How does a small protein grip a patch of leucine and methionine while satisfying the charged and polar side chains around it? That is the problem this site on a response regulator receiver domain protein from Alphaproteobacteria poses for a 94-residue minibinder.

Target: MKHHAAYGLPIEALDAVVIEDSKPMQTILRSTLLSFKVDRVRVFDSVDEALQAMLTEPPNLILTDWRMEPASGYQMLRLIRHKNMDPLCFVPVLFVTAHGTRALVEKALRAGAHHLLVKPVSPSTLYNRLRWLVADDRPFVPDRHGFYTIKGVDKLLDEQAAKMQTLDNARAYHERAHRRYAEVQEAVDQVFSTEDQAHGADELEHRLASQKTAARKALAREEQDRKEALRARPFSRRRRPESFAALRNHVS

Starting binder: MSIKEKIKKLISSAKDPKSLEKRVNKIIKMILSSDDDDKVLSGLTFLMINGVQQKLDVLDKQGFDVSKLKDWFYKKWKKLYMEVLERRARRRRR

Backbone model:
């Protein structure tokens, strides 16, 4: 097991590669990272140029757009996570994209990205994600084919997908059974029996309560951090990510 | 038929890991013997890895053990890509 290349580093020790084909966005990202006093920022407008530089001089952080030609940031991520791309296989990758959907976020995380940020990216949002990144102690683990993934991410995503599928299946089955009542009355009664419904509801309520407790703890810590930041230096409040909430990790 | 179409056809028609290995070696020779400019050569290496990754996934789902071939392929691809980059550096010094 091995931590990502930025784990435990101060923000000022980050050696960042930015891959973005938009010149205005390159300028924004570079200026923002330099305002955090990172050690170095190298900017490239293509995966090919970035990969050439990274194979010669590996960074400890990559910020990349998703869509670029001839290779996308996603294709680059899949490439570098193979064990034969060492040391690049341990470099954390953050996506910066115009559109963050649940499907895109899941695809990025399963491929070994640490975070995904939706444009426009404020300095405070980026800084907070870097703070979480350097404290993120989840190690890389190889899969059966030699690709590194972040420990626990696939299990978390599979559990969330099963929960959403169960809710969707129950909704679709209820609607189908209701419309086909005359045809499948016995099957409907068995699926929605009081015993099965009560058991499933209890499990769901326990999981939701655990999620609510974790969310309340994270909010309380964020409020305490905000109070401390106002006392010592300005620090923006944590922003609620609309498409990313279930996949956020909080480090205490 | 373009070199891109030849590469795609070689990859897609492989039936098993041994066949894919032979075709990868052929594609490497095709890329290294090409007189195309450096940007085209780099693009061909990405075309190759994208196609081979997809094919390896298909063969894995079909029940073949692809782990050794994946390790071999990523080593070969990295060597190929570094050679293409080295040729680019030599041409830029002119």
């Amino acid at each position: 097991m091995k931590h990502h290349a930025a784990y435990g580093l101060p923000i000022e020790a980050l050696d960042a590669v930015v891959i973005e084909d938009s010149k205005p966005m390159q300028t924004i990202l570079r200026s923002t990272l330099l305002s955090f006093k990172v050690d170095r920022v190298r900017v490239f407008d293509s995966v090919d140029e970035a990969l050439q530089a990274m194979l010669t001089e590996p960074p400890n952080l990559i910020l990349t757009d998703w869509r670029m030609e001839p290779a996308s940031g996603y294709q680059m991520l899949r490439l570098i996570r193979h064990k034969n791309m060492d040391p690049l296989c341990f470099v954390p990758v953050l996506f910066v994209t115009a559109h963050g959907t649940r499907a895109l976020v899941e695809k990025a995380l399963r491929a070994g990205a640490h975070h995904l940020l939706v444009k426009p990216v404020s300095p405070s949002t980026l800084y907070n994600r870097l703070r979480w990144l350097v404290a993120d102690d989840r190690p890389f683990v190889p899969d059966r084919h030699g690709f590194y993934t972040i420990k626990g991410v696939d299990k978390l995503l599979d559990e969330q997908a099963a929960k959403m599928q169960t809710l969707d299946n129950a909704r679709a089955y209820h609607e189908r059974a209701h419309r086909r009542y005359a045809e499948v009355q016995e099957a409907v009664d068995q699926v929605f029996s009081t015993e099965d419904q009560a058991h499933g509801a209890d499990e769901l309520e326990h999981r939701l309560a655990s999620q609510k407790t974790a969310a309340r703890k994270a909010l309380a810590r964020e409020e305490q951090d905000r109070k401390e930041a106002l006392r010592a230096r300005p620090f923006s409040r944590r922003r609620r990510p609309e498409s990313f909430a279930a996949l956020r990790n909080h480090v205490s | 038929m373009s070199i891109k179409e030849k590469i795609k056809k070689l990859i897609s028609s492989a039936k098993d890991p041994k066949s894919l290995e032979k075709r990868v070696n052929k594609i490497i020779k095709m890329i290294l013997s090409s007189d195309d400019d450096d940007k085209v050569l780099s693009g061909l290496t990405f075309l190759m890895i994208n196609g081979v990754q997809q094919k390896l996934d298909v063969l894995d789902k079909q029940g073949f053990d692809v782990s050794k071939l994946k390790d071999w392929f990523y080593k070969k691809w990295k060597k190929l890509y570094m050679e293409v980059l080295e040729r680019r550096a030599r041409r830029r010094r002119r």

Every structure and binding outcome here is computed, and nothing is measured. Each step edits the parent, the best binder so far.

Q: Lys78, on binder helix 4, hydrogen-bonds to the target's Asn84 backbone and rests against its Met85. Where does Lys78→Arg stand relative to the parent?

A: Far behind in predicted binding. Arginine makes both contacts, but binder Ser67 loses its hydrogen bond to the target's Arg144 backbone. These contacts do not readily explain so large a drop.

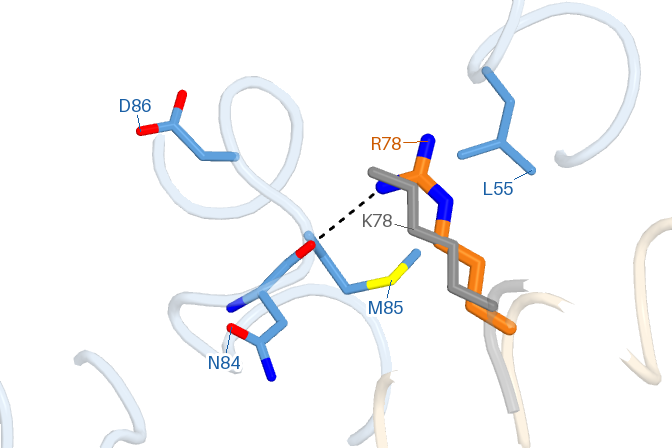
Lys78→Arg, with the old side chain gray, the new one orange, and target Leu55, Asn84, Met85 and Asp86 blue. Dashes in these pictures mark polar contacts in a single prediction; some don't hold up in repeat predictions, and the text doesn't count them.

Q: Ile49, on binder helix 3, touches target Leu79. Is Ile49→Leu a gain, a loss or a wash?

A: A large predicted gain, and this becomes the parent. Leucine still meets target Leu79, and among several changes elsewhere, binder Trp77 reaches target Leu51. Moving the side chain's branch outward may let the hydrophobic surfaces fit better.

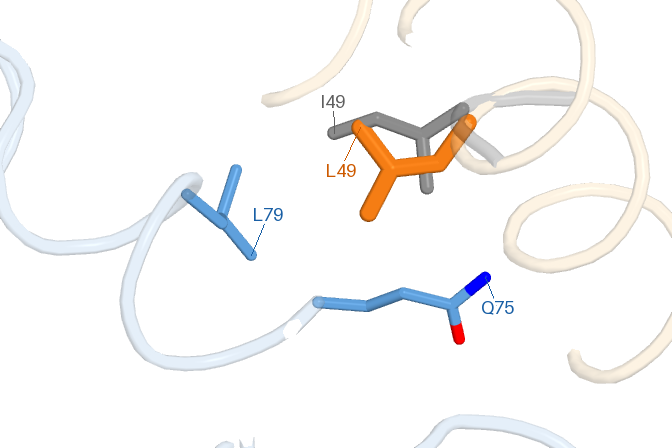
Ile49→Leu near target Gln75 and Leu79, with the old binder overlaid on the new pose.

Q: Asn50, on binder helix 3, lies against target Gln75 and hydrogen-bonds to it. Is the effect of Asn50→Ser on predicted affinity positive, negative or null?

A: About null, so the parent stays. Serine keeps the hydrogen bond, and binder Gln53 takes up packing against target Gln75, perhaps compensating for the shorter side chain.

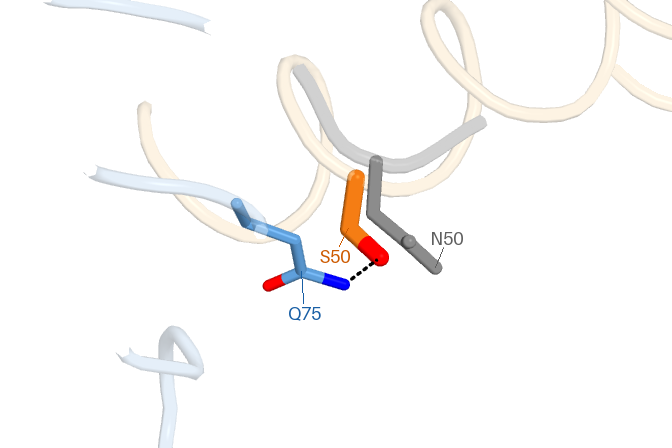
Asn50→Ser beside target Gln75.

Q: Glu86, on binder helix 4, has no lasting contact with the target. Does Glu86→Arg help or hurt?

A: Neither, in the model. Arginine finds no steady partner either, which probably explains why reversing the charge matters little.

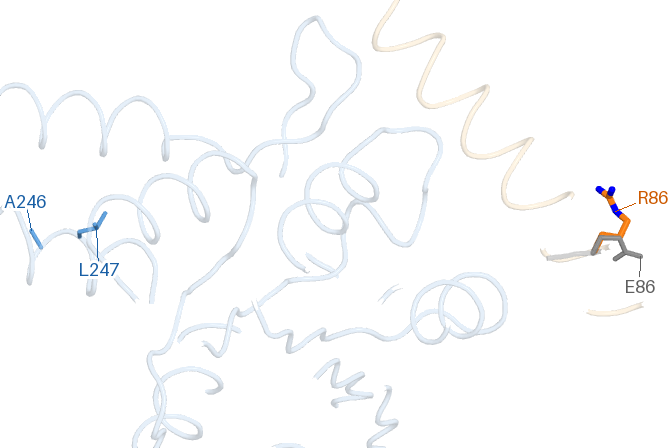
Glu86→Arg with target Ala246 and Leu247.

Q: Arg92, near the end of binder helix 4, grazes target Glu49 and Gln52. Where does Arg92→Trp place against the parent?

A: Roughly level in predicted binding. Tryptophan settles on nothing, suggesting a peripheral position. A new salt bridge from binder Asp65 to target Arg144 brings no evident benefit.

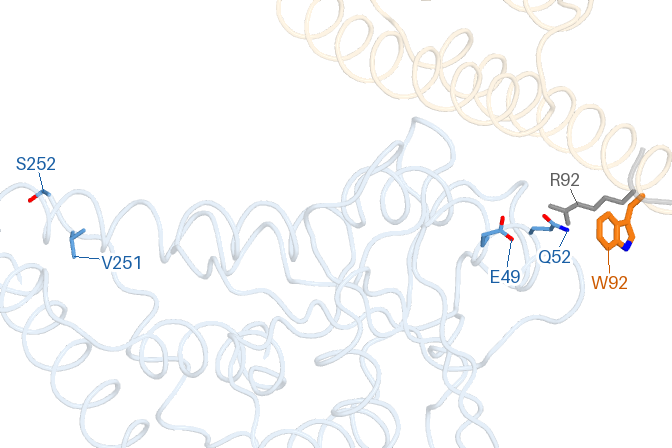
Arg92→Trp with target Glu49, Gln52, Val251 and Ser252.

Q: Leu85, on binder helix 4, sits against target Gln52. Quick check on Leu85→Met: gain, loss or wash?

A: A large computed loss. Methionine keeps that contact, but others rearrange: binder Asn50 and Gln53 stop packing against target Gln75 and Arg78, respectively. The longer, more flexible chain may seat the helices less well.

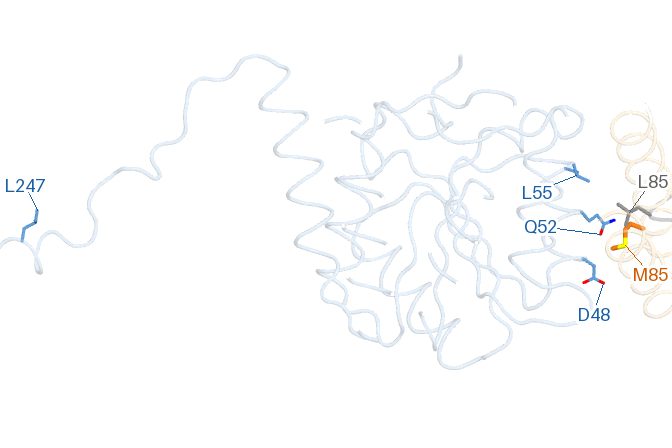
Leu85→Met with target Asp48, Gln52, Leu55 and Leu247.

Q: Binder Glu86 still lacks a steady target partner. Is the effect of Glu86→Phe positive, negative or null?

A: Essentially null for predicted affinity. The ring also stays unengaged, while target Arg144 trades its salt bridge from binder Asp60 to Asp65. With arginine and phenylalanine both tolerated, this position probably lies outside the working interface.

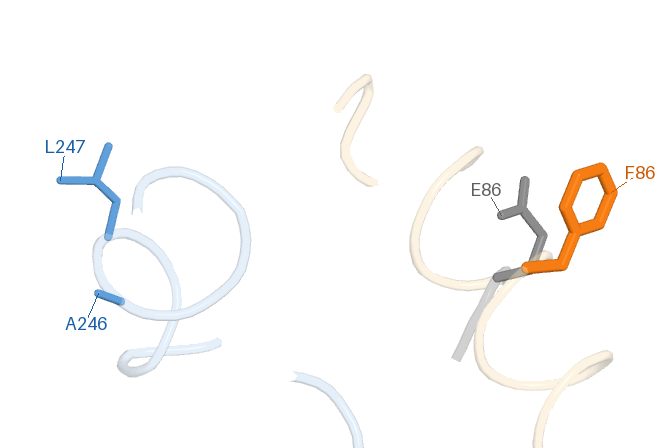
Glu86→Phe with target Ala246 and Leu247.

Q: Ser42, on binder helix 3, hydrogen-bonds to target Asp48. Does Ser42→Tyr help or hurt?

A: It hurts predicted binding badly. The variant cannot be placed reliably on the target, so its contacts are unknown. One possibility is that the ring cannot fit where the small hydroxyl group does.

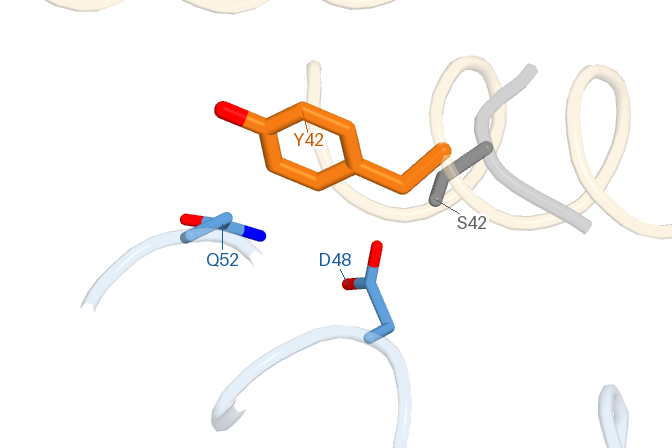
Ser42→Tyr with target Asp48 and Gln52.

Q: Tyr74, on binder helix 4, nestles among target Leu79, His82 and Phe147, and its backbone hydrogen-bonds to target Asn84. Where does Tyr74→Gln stand against the parent?

A: Behind, by prediction. Glutamine touches the same three residues and hydrogen-bonds to the target's Leu79 backbone and Asn84, but binder Asp71 loses its salt bridge to target Lys83. Polar bonds apparently cannot replace a broad aromatic face here.

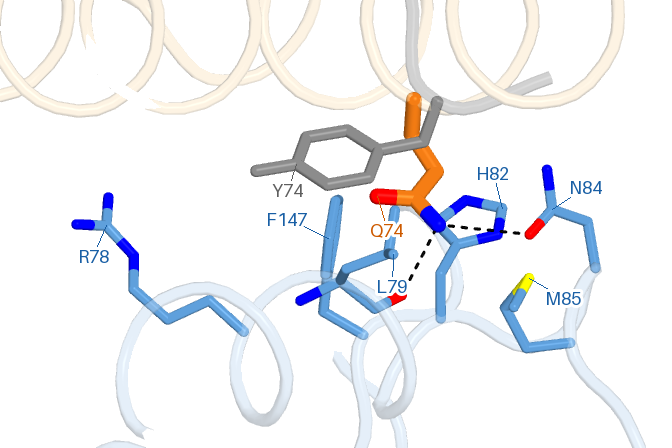
Tyr74→Gln among target Leu79, His82, Asn84 and Phe147.

Q: Gln53, on binder helix 3, leans on target Arg78. Is Gln53→Glu a gain, a loss or a wash?

A: A predicted wash, and the parent stays. Despite its opposite charge, glutamate only brushes that arginine. The pose shifts: binder Phe46 loses contacts while Leu41 and Thr45 gain them, changes that may cancel out.

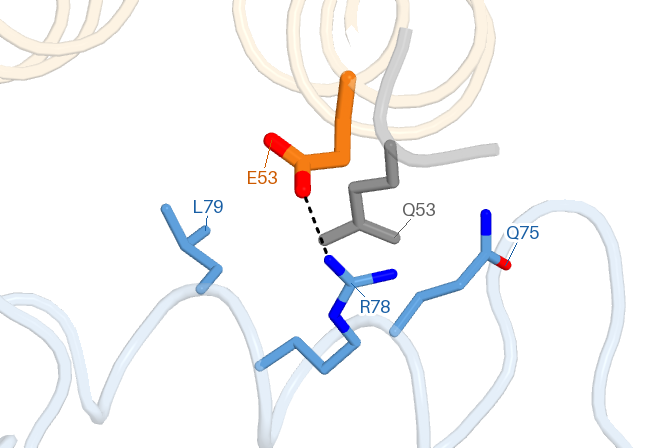
Gln53→Glu with target Gln75, Arg78 and Leu79.

Q: Arg88, on binder helix 4, forms a salt bridge with target Asp48 and a hydrogen bond with target Gln52. Is the effect of Arg88→Trp positive, negative or null?

A: Strongly negative for modelled affinity. Tryptophan merely skims target Gln52. The likely cost is the loss of both polar links, which a rigid, neutral ring does not reproduce.

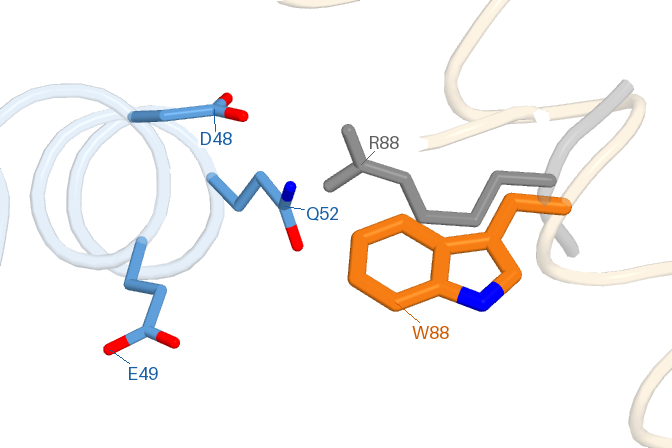
Arg88→Trp with target Asp48, Glu49 and Gln52.

Q: Met82, on binder helix 4, makes only faint contact with target Leu55 in the parent. Does Met82→Trp help or hurt?

A: It hurts, according to the prediction. Tryptophan does pack against that leucine, so the contacts alone do not explain the result. Its bulk may be awkward here.

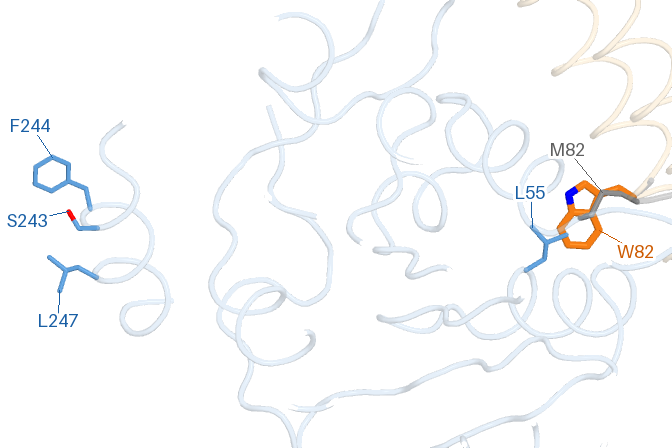
Met82→Trp with target Leu55, Ser243, Phe244 and Leu247.

Q: Gly43, on binder helix 3, scarcely reaches target Pro70. Where does Gly43→Val stand relative to the parent?

A: Ahead in predicted binding, and it is carried forward. Valine has no steady target contact, but the pose shifts. Binder Leu41, Thr45 and Met48 engage target Gln52, Asp48 and Leu79, respectively, while binder Phe46 loses contacts. The benefit seems indirect, perhaps from replacing a flexible glycine, since a similar shift with Gln53→Glu brings no gain.

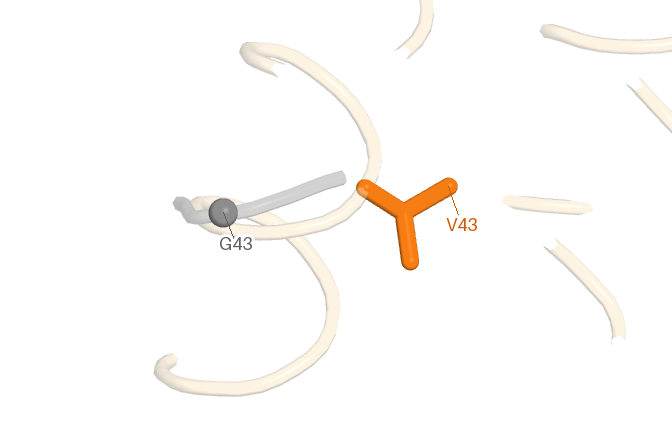
Gly43→Val, with the old binder overlaid on the new pose and no target residue near enough to draw.

Q: In this parent, binder Gln53 hydrogen-bonds to the target's Gln75 backbone and lies along its Arg78. Is Gln53→Leu a gain, a loss or a wash?

A: A large predicted loss. Leucine holds neither contact, and binder Leu49 parts from target Ala71. With glutamate tolerated in the earlier parent, the position seems to prefer a polar side chain.

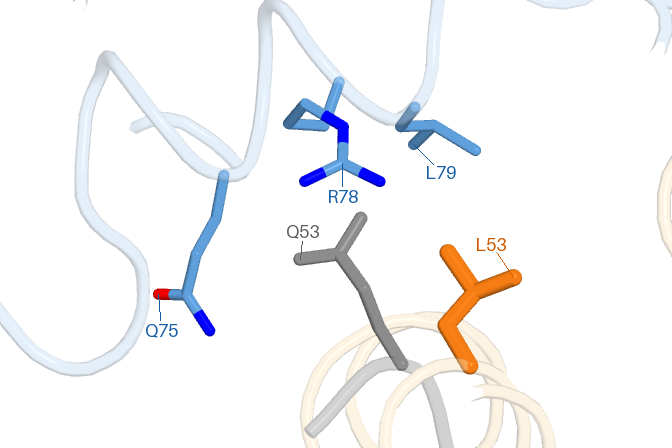
Gln53→Leu with target Gln75, Arg78 and Leu79.

The best design overall is Gly43→Val + Ile49→Leu. It is predicted to bind far better than the start, and its interface is modelled with confidence.

Final binder: MSIKEKIKKLISSAKDPKSLEKRVNKIIKMILSSDDDDKVLSVLTFLMLNGVQQKLDVLDKQGFDVSKLKDWFYKKWKKLYMEVLERRARRRRR

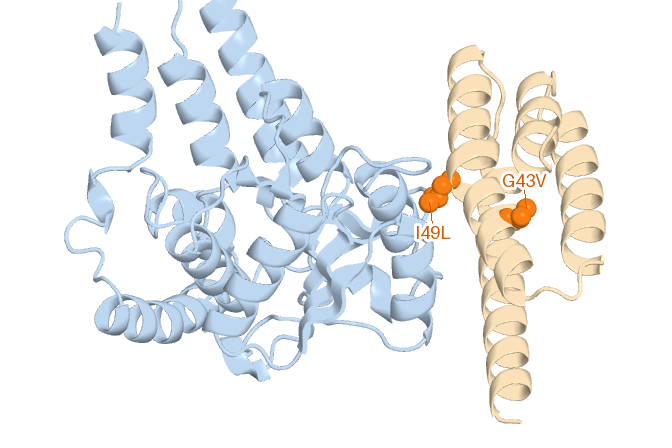
The final complex, with the target pale blue, the binder pale orange, and the side chains from Gly43→Val + Ile49→Leu as orange spheres.

The predictions favor a hydrophobic center on target Leu79, covered by leucine rather than isoleucine at binder position 49 and an aromatic ring at 74, alongside the untested Met48 and Trp77. Beside target Leu55, they favor binder Met82 over tryptophan and Leu85 over methionine. Valine does better than glycine at binder position 43, even without a steady contact.

Around that center, they favor particular polar binder residues: small Ser42 for target Asp48, Gln53 for target Gln75 and Arg78, Lys78 for the target's Asn84 backbone, and Arg88 near target Asp48 and Gln52, though only its hydrogen bond to the latter remains in the final pose. They argue against bulky rings at binder positions 42, 82 and 88, leucine at 53 and even arginine at 78, while the edits tried at 50, 86 and 92 make little difference.